A lysine followed directly by a phenylalanine, in a loop near the C-terminal end of the chain, gave this site much of its character: a positive charge beside a flat, greasy ring. Both belong to the target, a DUF7344 domain-containing protein from Halobacteria. The binder was a helical minibinder of 94 residues.

Target sequence: MLDSSTLFDLLGERNRRRLLLLLCEEESVTVPDGLRTRGATAREDSGALGANPEDERGSDQLTLRLRHCHLPKLEEEGLVRWDREAGTVTRGPRFASVEPALELIAANPEKFPGDLL

Starting design: NELEEDIEEFEEFRERFKKSGIEGKIKEFAEFYDVDEEELRERSSDEALAGFMALMNIAAGQMLEAGYTLKEVKETIRELVEAYFEIVEERRRR

Modelled complex:
């Protein structure tokens, strides 16, 4: 059984929330590229400039945190399945436990500050 | 100020919630947001409810940071509880 305290910690980090939200709509997400493209659709889209070295360095930090922190945590709790070689992430056996709540949030963006999404 | 008092009340609730097992978390959630505890238990499983409650508490905190009053937050969470059960029931009909 997923402990609510563990879920609170897992869902408190924006990139884990964004990945789970993407998995509500997608069969698989390529990490980090798929997460960067869709998770960056918020108005902080500096990728349009493309040449900023800090953006590239920030992307490397995201990749490291995803592979070494976030995906292991999500996989451990059964929320995702992670194919490390392909770099793809799919819904895990316990994803259904959070899916209705994630769908609710996605359907009601006007009720939430932008940081949640 | 008023916002600071609302944040303190929410943080006290969050601490009680965090310390509780699943049974206590449901009671704290229901009491804080003024929703029916028995309805929560009957209309969802403990595992699904745990995820829902966690997300609602995160959303509530972000609303307070954005300047909503605790009263507005509680009203919004109550609306979302009803919408959540509609989604859960819709999935059961499959």
């Amino acid at each position: 059984m997923l402990d609510s305290s563990t879920l609170f910690d897992l869902l408190g980090e924006r990139n884990r929330r964004r990945l789970l939200l993407l998995l509500c709509e997608e069969e698989s997400v390529t990490v980090p590229d798929g997460l960067r493209t869709r998770g960056a659709t918020a108005r902080e889209d500096s990728g349009a400039l493309g040449a900023n070295p800090e953006d590239e360095r920030g992307s490397d930090q995201l990749t490291l945190r995803l592979r070494h922190c976030h995906l292991p945590k999500l996989e451990e709790e059964g929320l995702v399945r992670w194919d490390r070689e392909a770099g793809t992430v799919t819904r895990g056996p316990r994803f259904a436990s959070v899916e209705p709540a994630l769908e609710l949030i996605a359907a009601n963006p006007e009720k939430f500050p932008g940081d949640l999404l | 100020n008023e916002l600071e008092e609302d944040i303190e009340e929410f943080e006290e609730f969050r601490e009680r919630f965090k310390k509780s097992g699943i049974e206590g978390k449901i009671k704290e959630f229901a009491e804080f947001y003024d929703v029916d505890e028995e309805e929560l238990r009957e209309r969802s499983s403990d595992e699904a409810l745990a995820g829902f409650m966690a997300l609602m508490n995160i959303a509530a905190g972000q609303m307070l940071e954005a300047g909503y009053t605790l009263k507005e937050v509680k009203e919004t969470i109550r609306e979302l509880v009803e919408a959540y059960f509609e989604i859960v029931e819709e999935r059961r009909r499959r």

On the target, the lysine is K111 and the phenylalanine F112. Around them lay a largely hydrophobic surface built from F8, L11, A101, L104 and I105, with P100 and P113 at its edges. Charge was scattered over it: R94 and K111 were basic, E99, E103 and D115 acidic. The starting binder covered this surface mainly with helices 4 and 5. Its F52, L55 and L80 supplied greasy contacts, while E79 paired with K111 and R91 with E99 and E103.

All structures and all changes in binding described here came from a computational model; none was measured. In each round, substitutions were tested on the template, meaning the best design so far, and were kept only if the prediction improved.

### Round 1: L55A

L55A appeared to impair binding to the target, according to the model. L55 sat in binder helix 4 and packed against target L11, A101 and I105. With alanine there, the model no longer placed the residue confidently. The likely reason is size: alanine is too short to fill the space leucine occupied among those hydrophobic neighbors. The template kept L55.

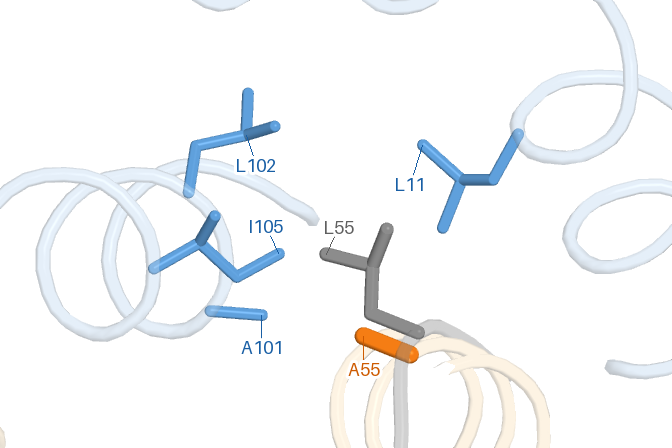
L55A, with the old side chain in gray, the new one in orange and target residues L11, A101, L102 and I105 in blue. Dashes in these pictures mark polar contacts in a single prediction; the discussion ignores those that don't recur across predictions.

### Round 2: T76R

In our computational screen, T76R was predicted to strengthen binding. T76, in binder helix 5, had only grazed target K111. R76 lay against K111 and its side chain formed a hydrogen bond to that residue's backbone. Arginine's greater length probably made this reach possible, even though the two side chains carry the same charge. Nearby, binder R91 also gained contact with target P100. T76R went into the template.

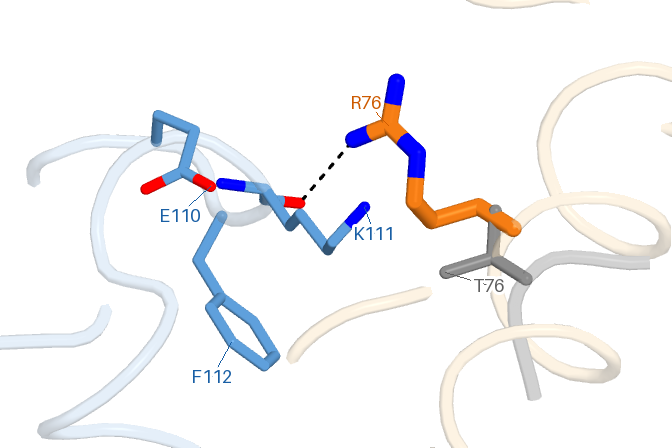
T76R beside target residues E110, K111 and F112.

### Round 3: A50L

As for A50L, the binder ended up binding worse, by the model's estimate. A50 was a small residue in helix 4, resting against target S4. L50 touched the same serine, so the contacts themselves don't explain the loss. One possibility is that the bulkier side chain was harder to accommodate, with little to gain from a small polar partner. The template retained A50.

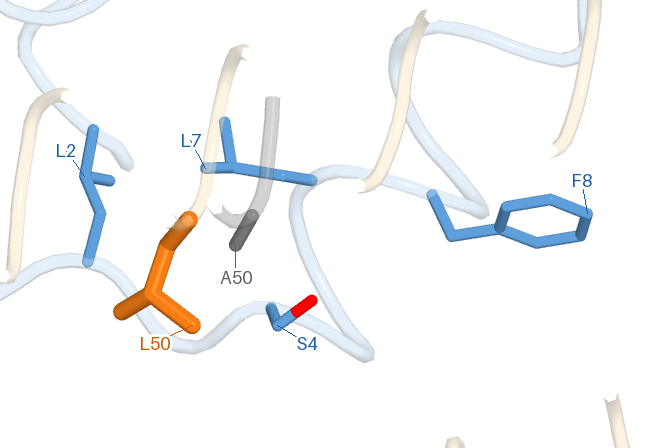
A50L near target residues L2, S4, L7 and F8.

### Round 4: F52Y + L55K + I58R + L80M

Provided F52Y, L55K, I58R and L80M were all present, the binder's hold on the target was predicted to loosen greatly. The first three positions lay in helix 4 and the last in helix 5. In the template, F52 packed on target A101 and L104, L55 on L11, A101 and I105, I58 on L11 and L116, and L80 on L104, K111 and F112. None of the replacements was placed with confidence. Putting two positive charges and a hydroxyl into a greasy surface is a plausible cause, but the round could not apportion the blame. All four substitutions were dropped.

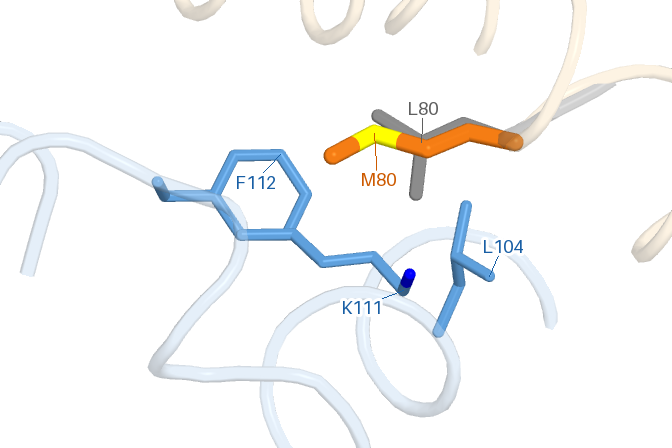
L80M, laid onto the earlier design's pose, with target residues L104, K111 and F112.

### Round 5: E47Y + L55I + A59I + A83M

The combination E47Y, L55I, A59I and A83M appeared to impair binding to the target in the model. Yet several contacts grew. Y47, in helix 4, spread over target L2, L7, L79, R94 and S97; I59 added L116 to its contact with F112; and M83, in helix 5, reached L104, N108 and K111. I55 touched the same residues as L55 had. Against that, E47's salt bridge with target R94 disappeared, and F52, M56 and L80 each gave up a contact. The lost charge pairing may have mattered, but the four changes were never separated. The template stayed as it was.

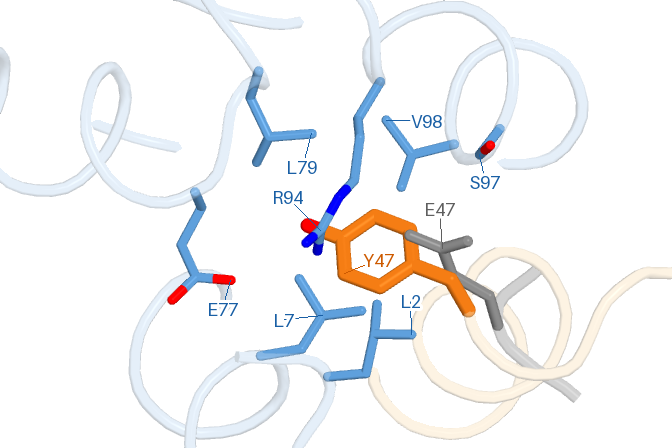
E47Y among target residues L2, L7, E77, L79, R94, S97 and V98.

### Round 6: G51A + Q62M

In our computational screen, G51A plus Q62M was predicted to strengthen binding. Both positions were in helix 4. G51 had brushed target L7, L11 and A101, whereas A51 settled against V98. Q62 had packed on P113, D115 and L116 while its side chain hydrogen-bonded to the backbone of L116; M62 lost that bond but kept all three packing partners. Methionine's greasy chain may suit the proline and leucine there, although the round did not show which substitution helped. Both joined the template.

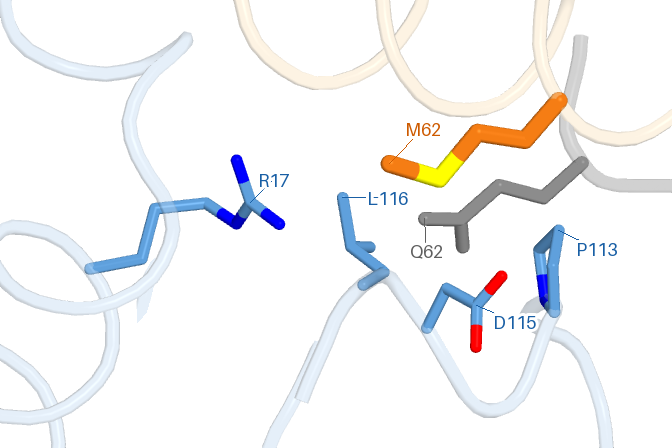
Q62M beside target residues R17, P113, D115 and L116.

### Round 7: R14K + E47V + M62R + L80N

As for R14K, E47V, M62R and L80N together, the binder ended up binding far worse in the prediction. K14, in helix 1, had no lasting target contact, but R14 had offered only a weak one to F8. V47 lost both the salt bridge with target R94 and the contact with L2. R62 kept D115 but let go of P113 and L116, and N80 held F112 while losing L104 and K111. A shared theme was the loss of hydrophobic contact at 62 and 80, though no single change could be held responsible. None was carried forward.

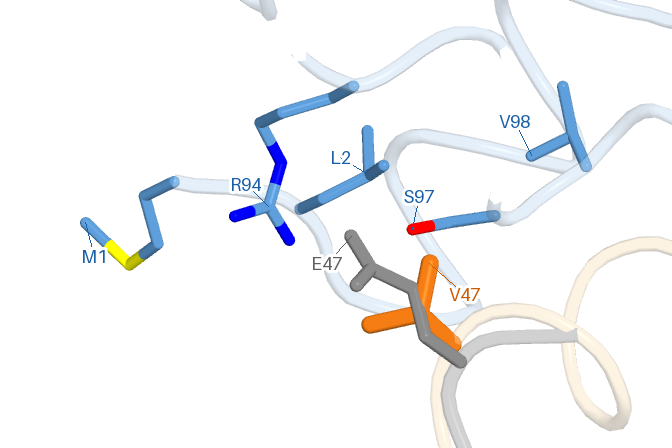
E47V with target residues M1, L2, R94, S97 and V98.

### Round 8: F52Y

Provided F52Y was present, the binder's hold on the target was predicted to loosen greatly. This time the substitution stood alone. F52, in helix 4, had packed on target L104; Y52 was not confidently placed at all. The two side chains differ by one hydroxyl, so the likeliest explanation is the cost of putting a polar group into hydrophobic surroundings. F52 remained in the template.

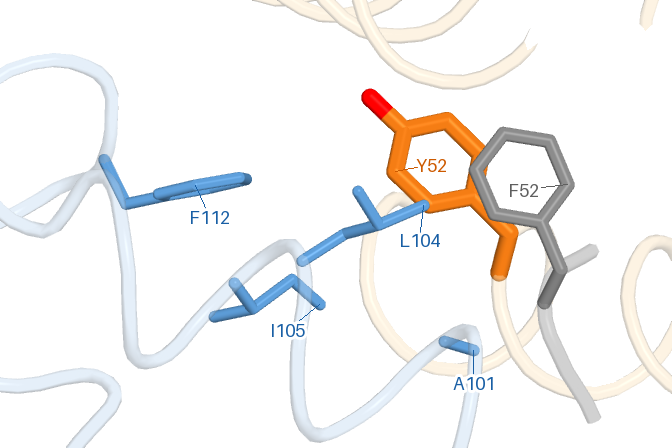
F52Y near target residues A101, L104, I105 and F112.

### Round 9: K25A + A83K + Y84F + R91F

The set K25A, A83K, Y84F and R91F appeared, in the model, to improve binding to the target. K25, in helix 2, had touched S4 and hydrogen-bonded to S5; A25 hardly reached S4. The rest were in helix 5. K83 gained contact with target N108, and F84 kept Y84's packing on P100 and A101. F91 gave up R91's salt bridges with E99 and E103, yet still packed on both, as well as on P100. An aromatic ring against proline may have offset the lost charge pairing, but the gain belonged to the set. All four entered the template.

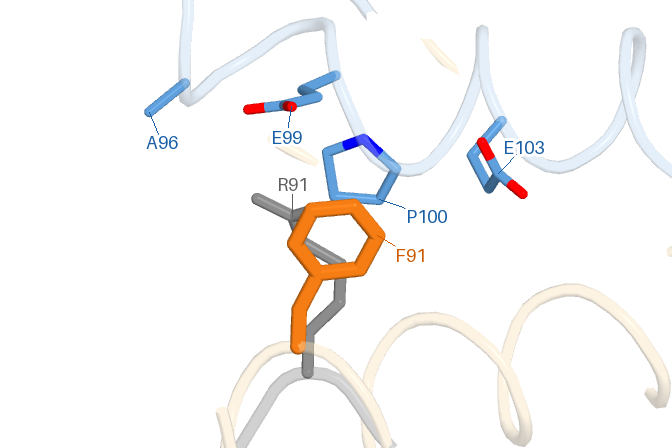
R91F with target residues A96, E99, P100 and E103.

### Round 10: K18L

In our computational screen, K18L was predicted to strengthen binding. K18, in helix 1, had packed on target F8. L18 kept that contact and added S5. Since F8 is aromatic and uncharged, a greasy leucine probably matched it better than a charged lysine. The template took on L18.

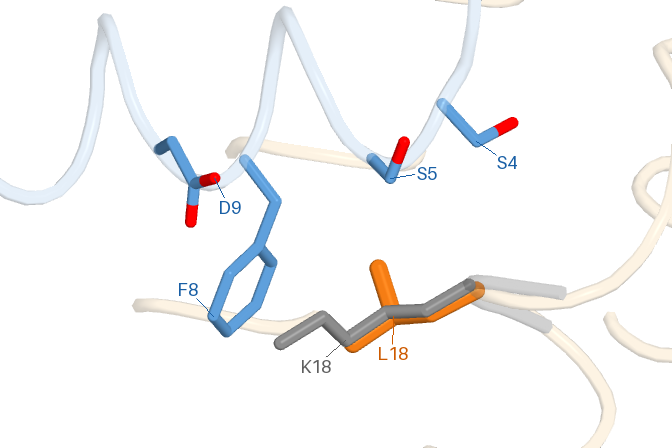
K18L near target residues S4, S5, F8 and D9.

### Round 11: R14K + A66E

As for R14K plus A66E, the binder ended up binding about as well as before, the model predicted. K14 packed on target F8 just as R14 had in this template. In helix 4, A66 had no lasting contact, and E66 made only glancing ones with P113 and G114. With so little altered at the interface, a flat result was unsurprising. Neither substitution was adopted.

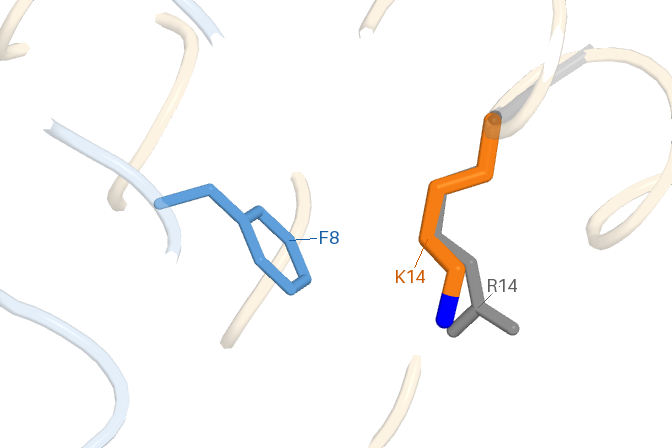
R14K beside target residue F8.

### Round 12: A66E

Provided A66E was present, the binder's hold on the target was predicted to stay much the same. Tested alone, E66 again only skimmed target P113 and G114, where A66 had touched nothing steadily. The position probably sat at the margin of the interface, so its charge counted for little. A66 stayed.

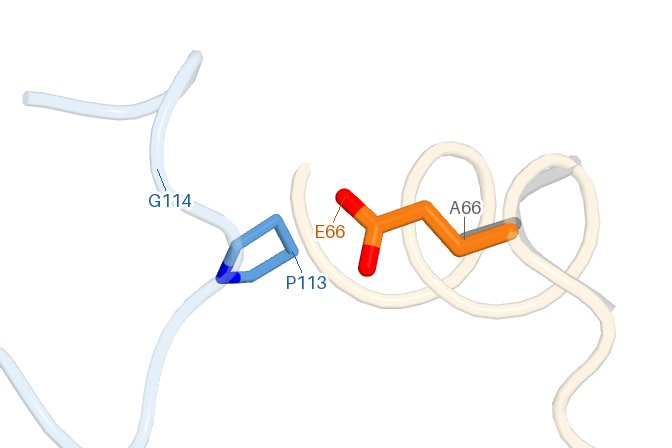
A66E with target residues P113 and G114.

### Round 13: L18M + A51F + L55A + F91Y

The group L18M, A51F, L55A and F91Y appeared to impair binding to the target severely, by the model's reckoning. M18 kept F8 but lost S5. F51 reached well beyond A51's contact with V98, touching L7, L11, A101 and L102, while A55 barely met L11 and I105. Y91 kept F91's packing and added a hydrogen bond to E103. New contacts evidently did not compensate. The loss of leucine at 55 is a reasonable suspect, since L55A was also unfavorable alone in round 1, but the other three changes remained unresolved. The template was unchanged.

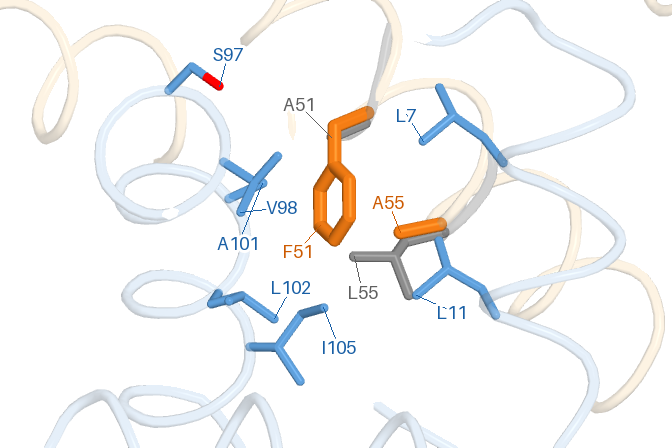
A51F and L55A among target residues L7, L11, S97, V98, A101, L102 and I105.

### Round 14: F84M

In our computational screen, F84M was predicted to weaken binding sharply. F84, in helix 5, packed on target P100. M84 turned up against L104 instead, and neighboring I87 lost its own contact with P100. Methionine is hydrophobic too, so greasiness alone was not enough; the flat aromatic ring was probably what suited the proline. F84 was kept.

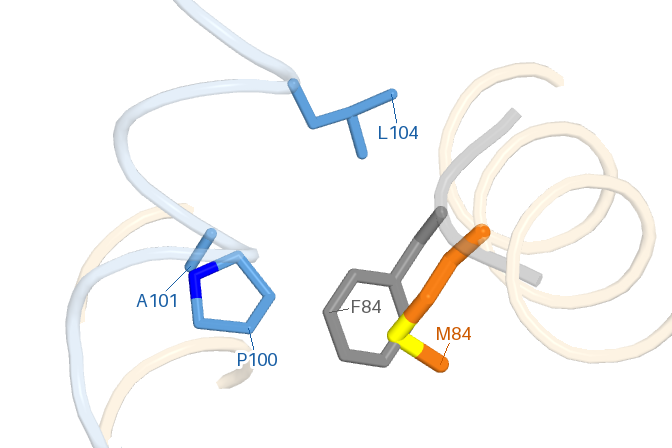
F84M beside target residues P100, A101 and L104.

### Round 15: R14K + N57A

As for R14K plus N57A, the binder ended up binding about as well as before, in the model's view. K14 packed on target F8 as R14 did, and A57, in helix 4, packed there where N57 had only grazed it. M56 lost a contact with L104. The small gain and small loss may have balanced. Neither change was taken up.

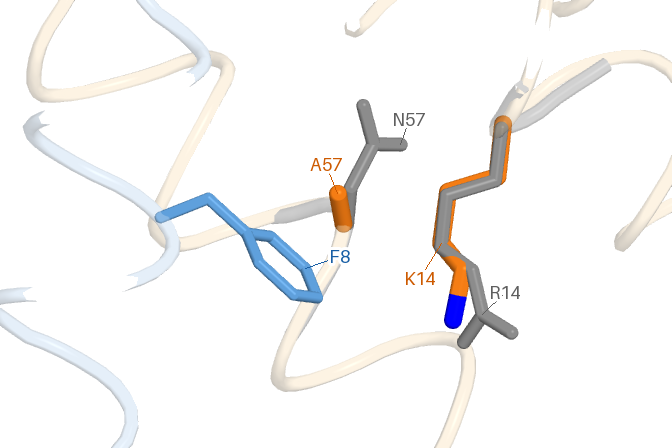
R14K and N57A near target residue F8.

### Round 16: A48E

Provided A48E was present, the binder's hold on the target was predicted to remain about the same. Both A48 and E48, in helix 4, made only faint contact with target S97 and P100. K83 lost its contact with N108, with no visible penalty. A side chain so lightly engaged probably had little influence, whatever its charge. A48 stayed.

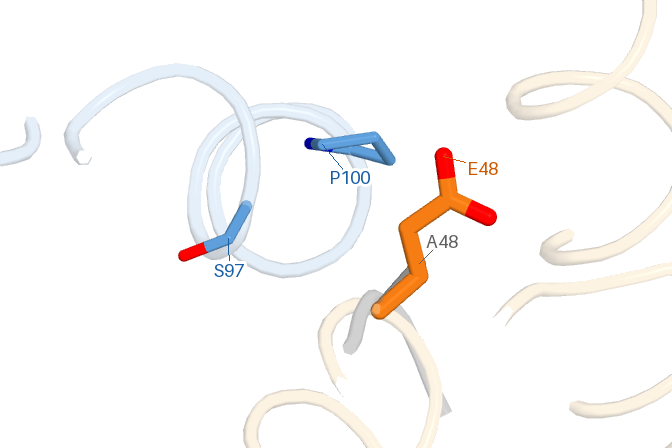
A48E with target residues S97 and P100.

### The final design

The best design was the template formed in round 10. It carried K18L, K25A, G51A, Q62M, T76R, A83K, Y84F and R91F, and was predicted to bind far better than the starting design.

Final design: NELEEDIEEFEEFRERFLKSGIEGAIKEFAEFYDVDEEELRERSSDEALAAFMALMNIAAGMMLEAGYTLKEVKERIRELVEKFFEIVEEFRRR

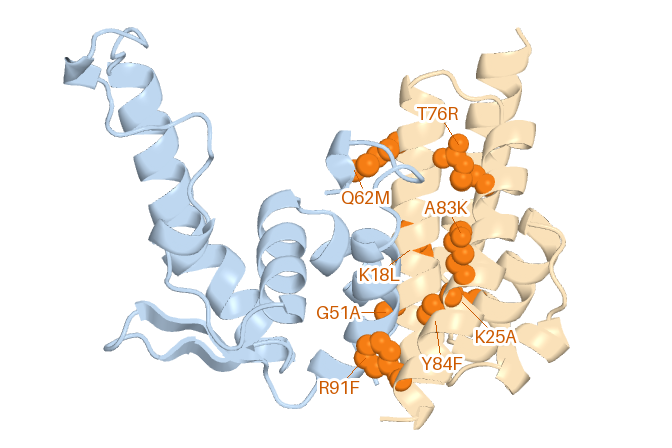
The whole final complex, with the target in pale blue, the binder in pale orange and the side chains that differ from the start as orange spheres.

### What this target wants from a binder

The predictions favor a greasy core on helix 4. Position 52 wants phenylalanine against target L104: tyrosine was strongly unfavorable even alone. Position 55 wants leucine among L11, A101 and I105. Alanine was unfavorable alone, and the groups containing isoleucine or lysine also lost, though those cases were not isolated.

On helix 5, position 84 wants an aromatic ring for P100. Phenylalanine came in with a favorable group, while methionine alone was strongly unfavorable. Phenylalanine at 91 arrived with that same group, so its own value is uncertain. Arginine at 76 has firmer support, reaching the backbone of K111. Leucine at 80 is worth keeping, since both groups that replaced it lost heavily, but neither tested it alone.

At the edges, leucine at 18 suits F8, and methionine at 62 appears compatible with P113 and L116. Position 50 should stay small. Glutamate at 47 is a cautious choice: both groups that removed it did worse, without proving why.

What to avoid is polarity or charge within the greasy core, and bulk added merely to collect contacts. Positions 14, 48, 57 and 66 tolerated the changes tried in the later rounds, so they look like places to adjust other properties at little predicted cost to binding.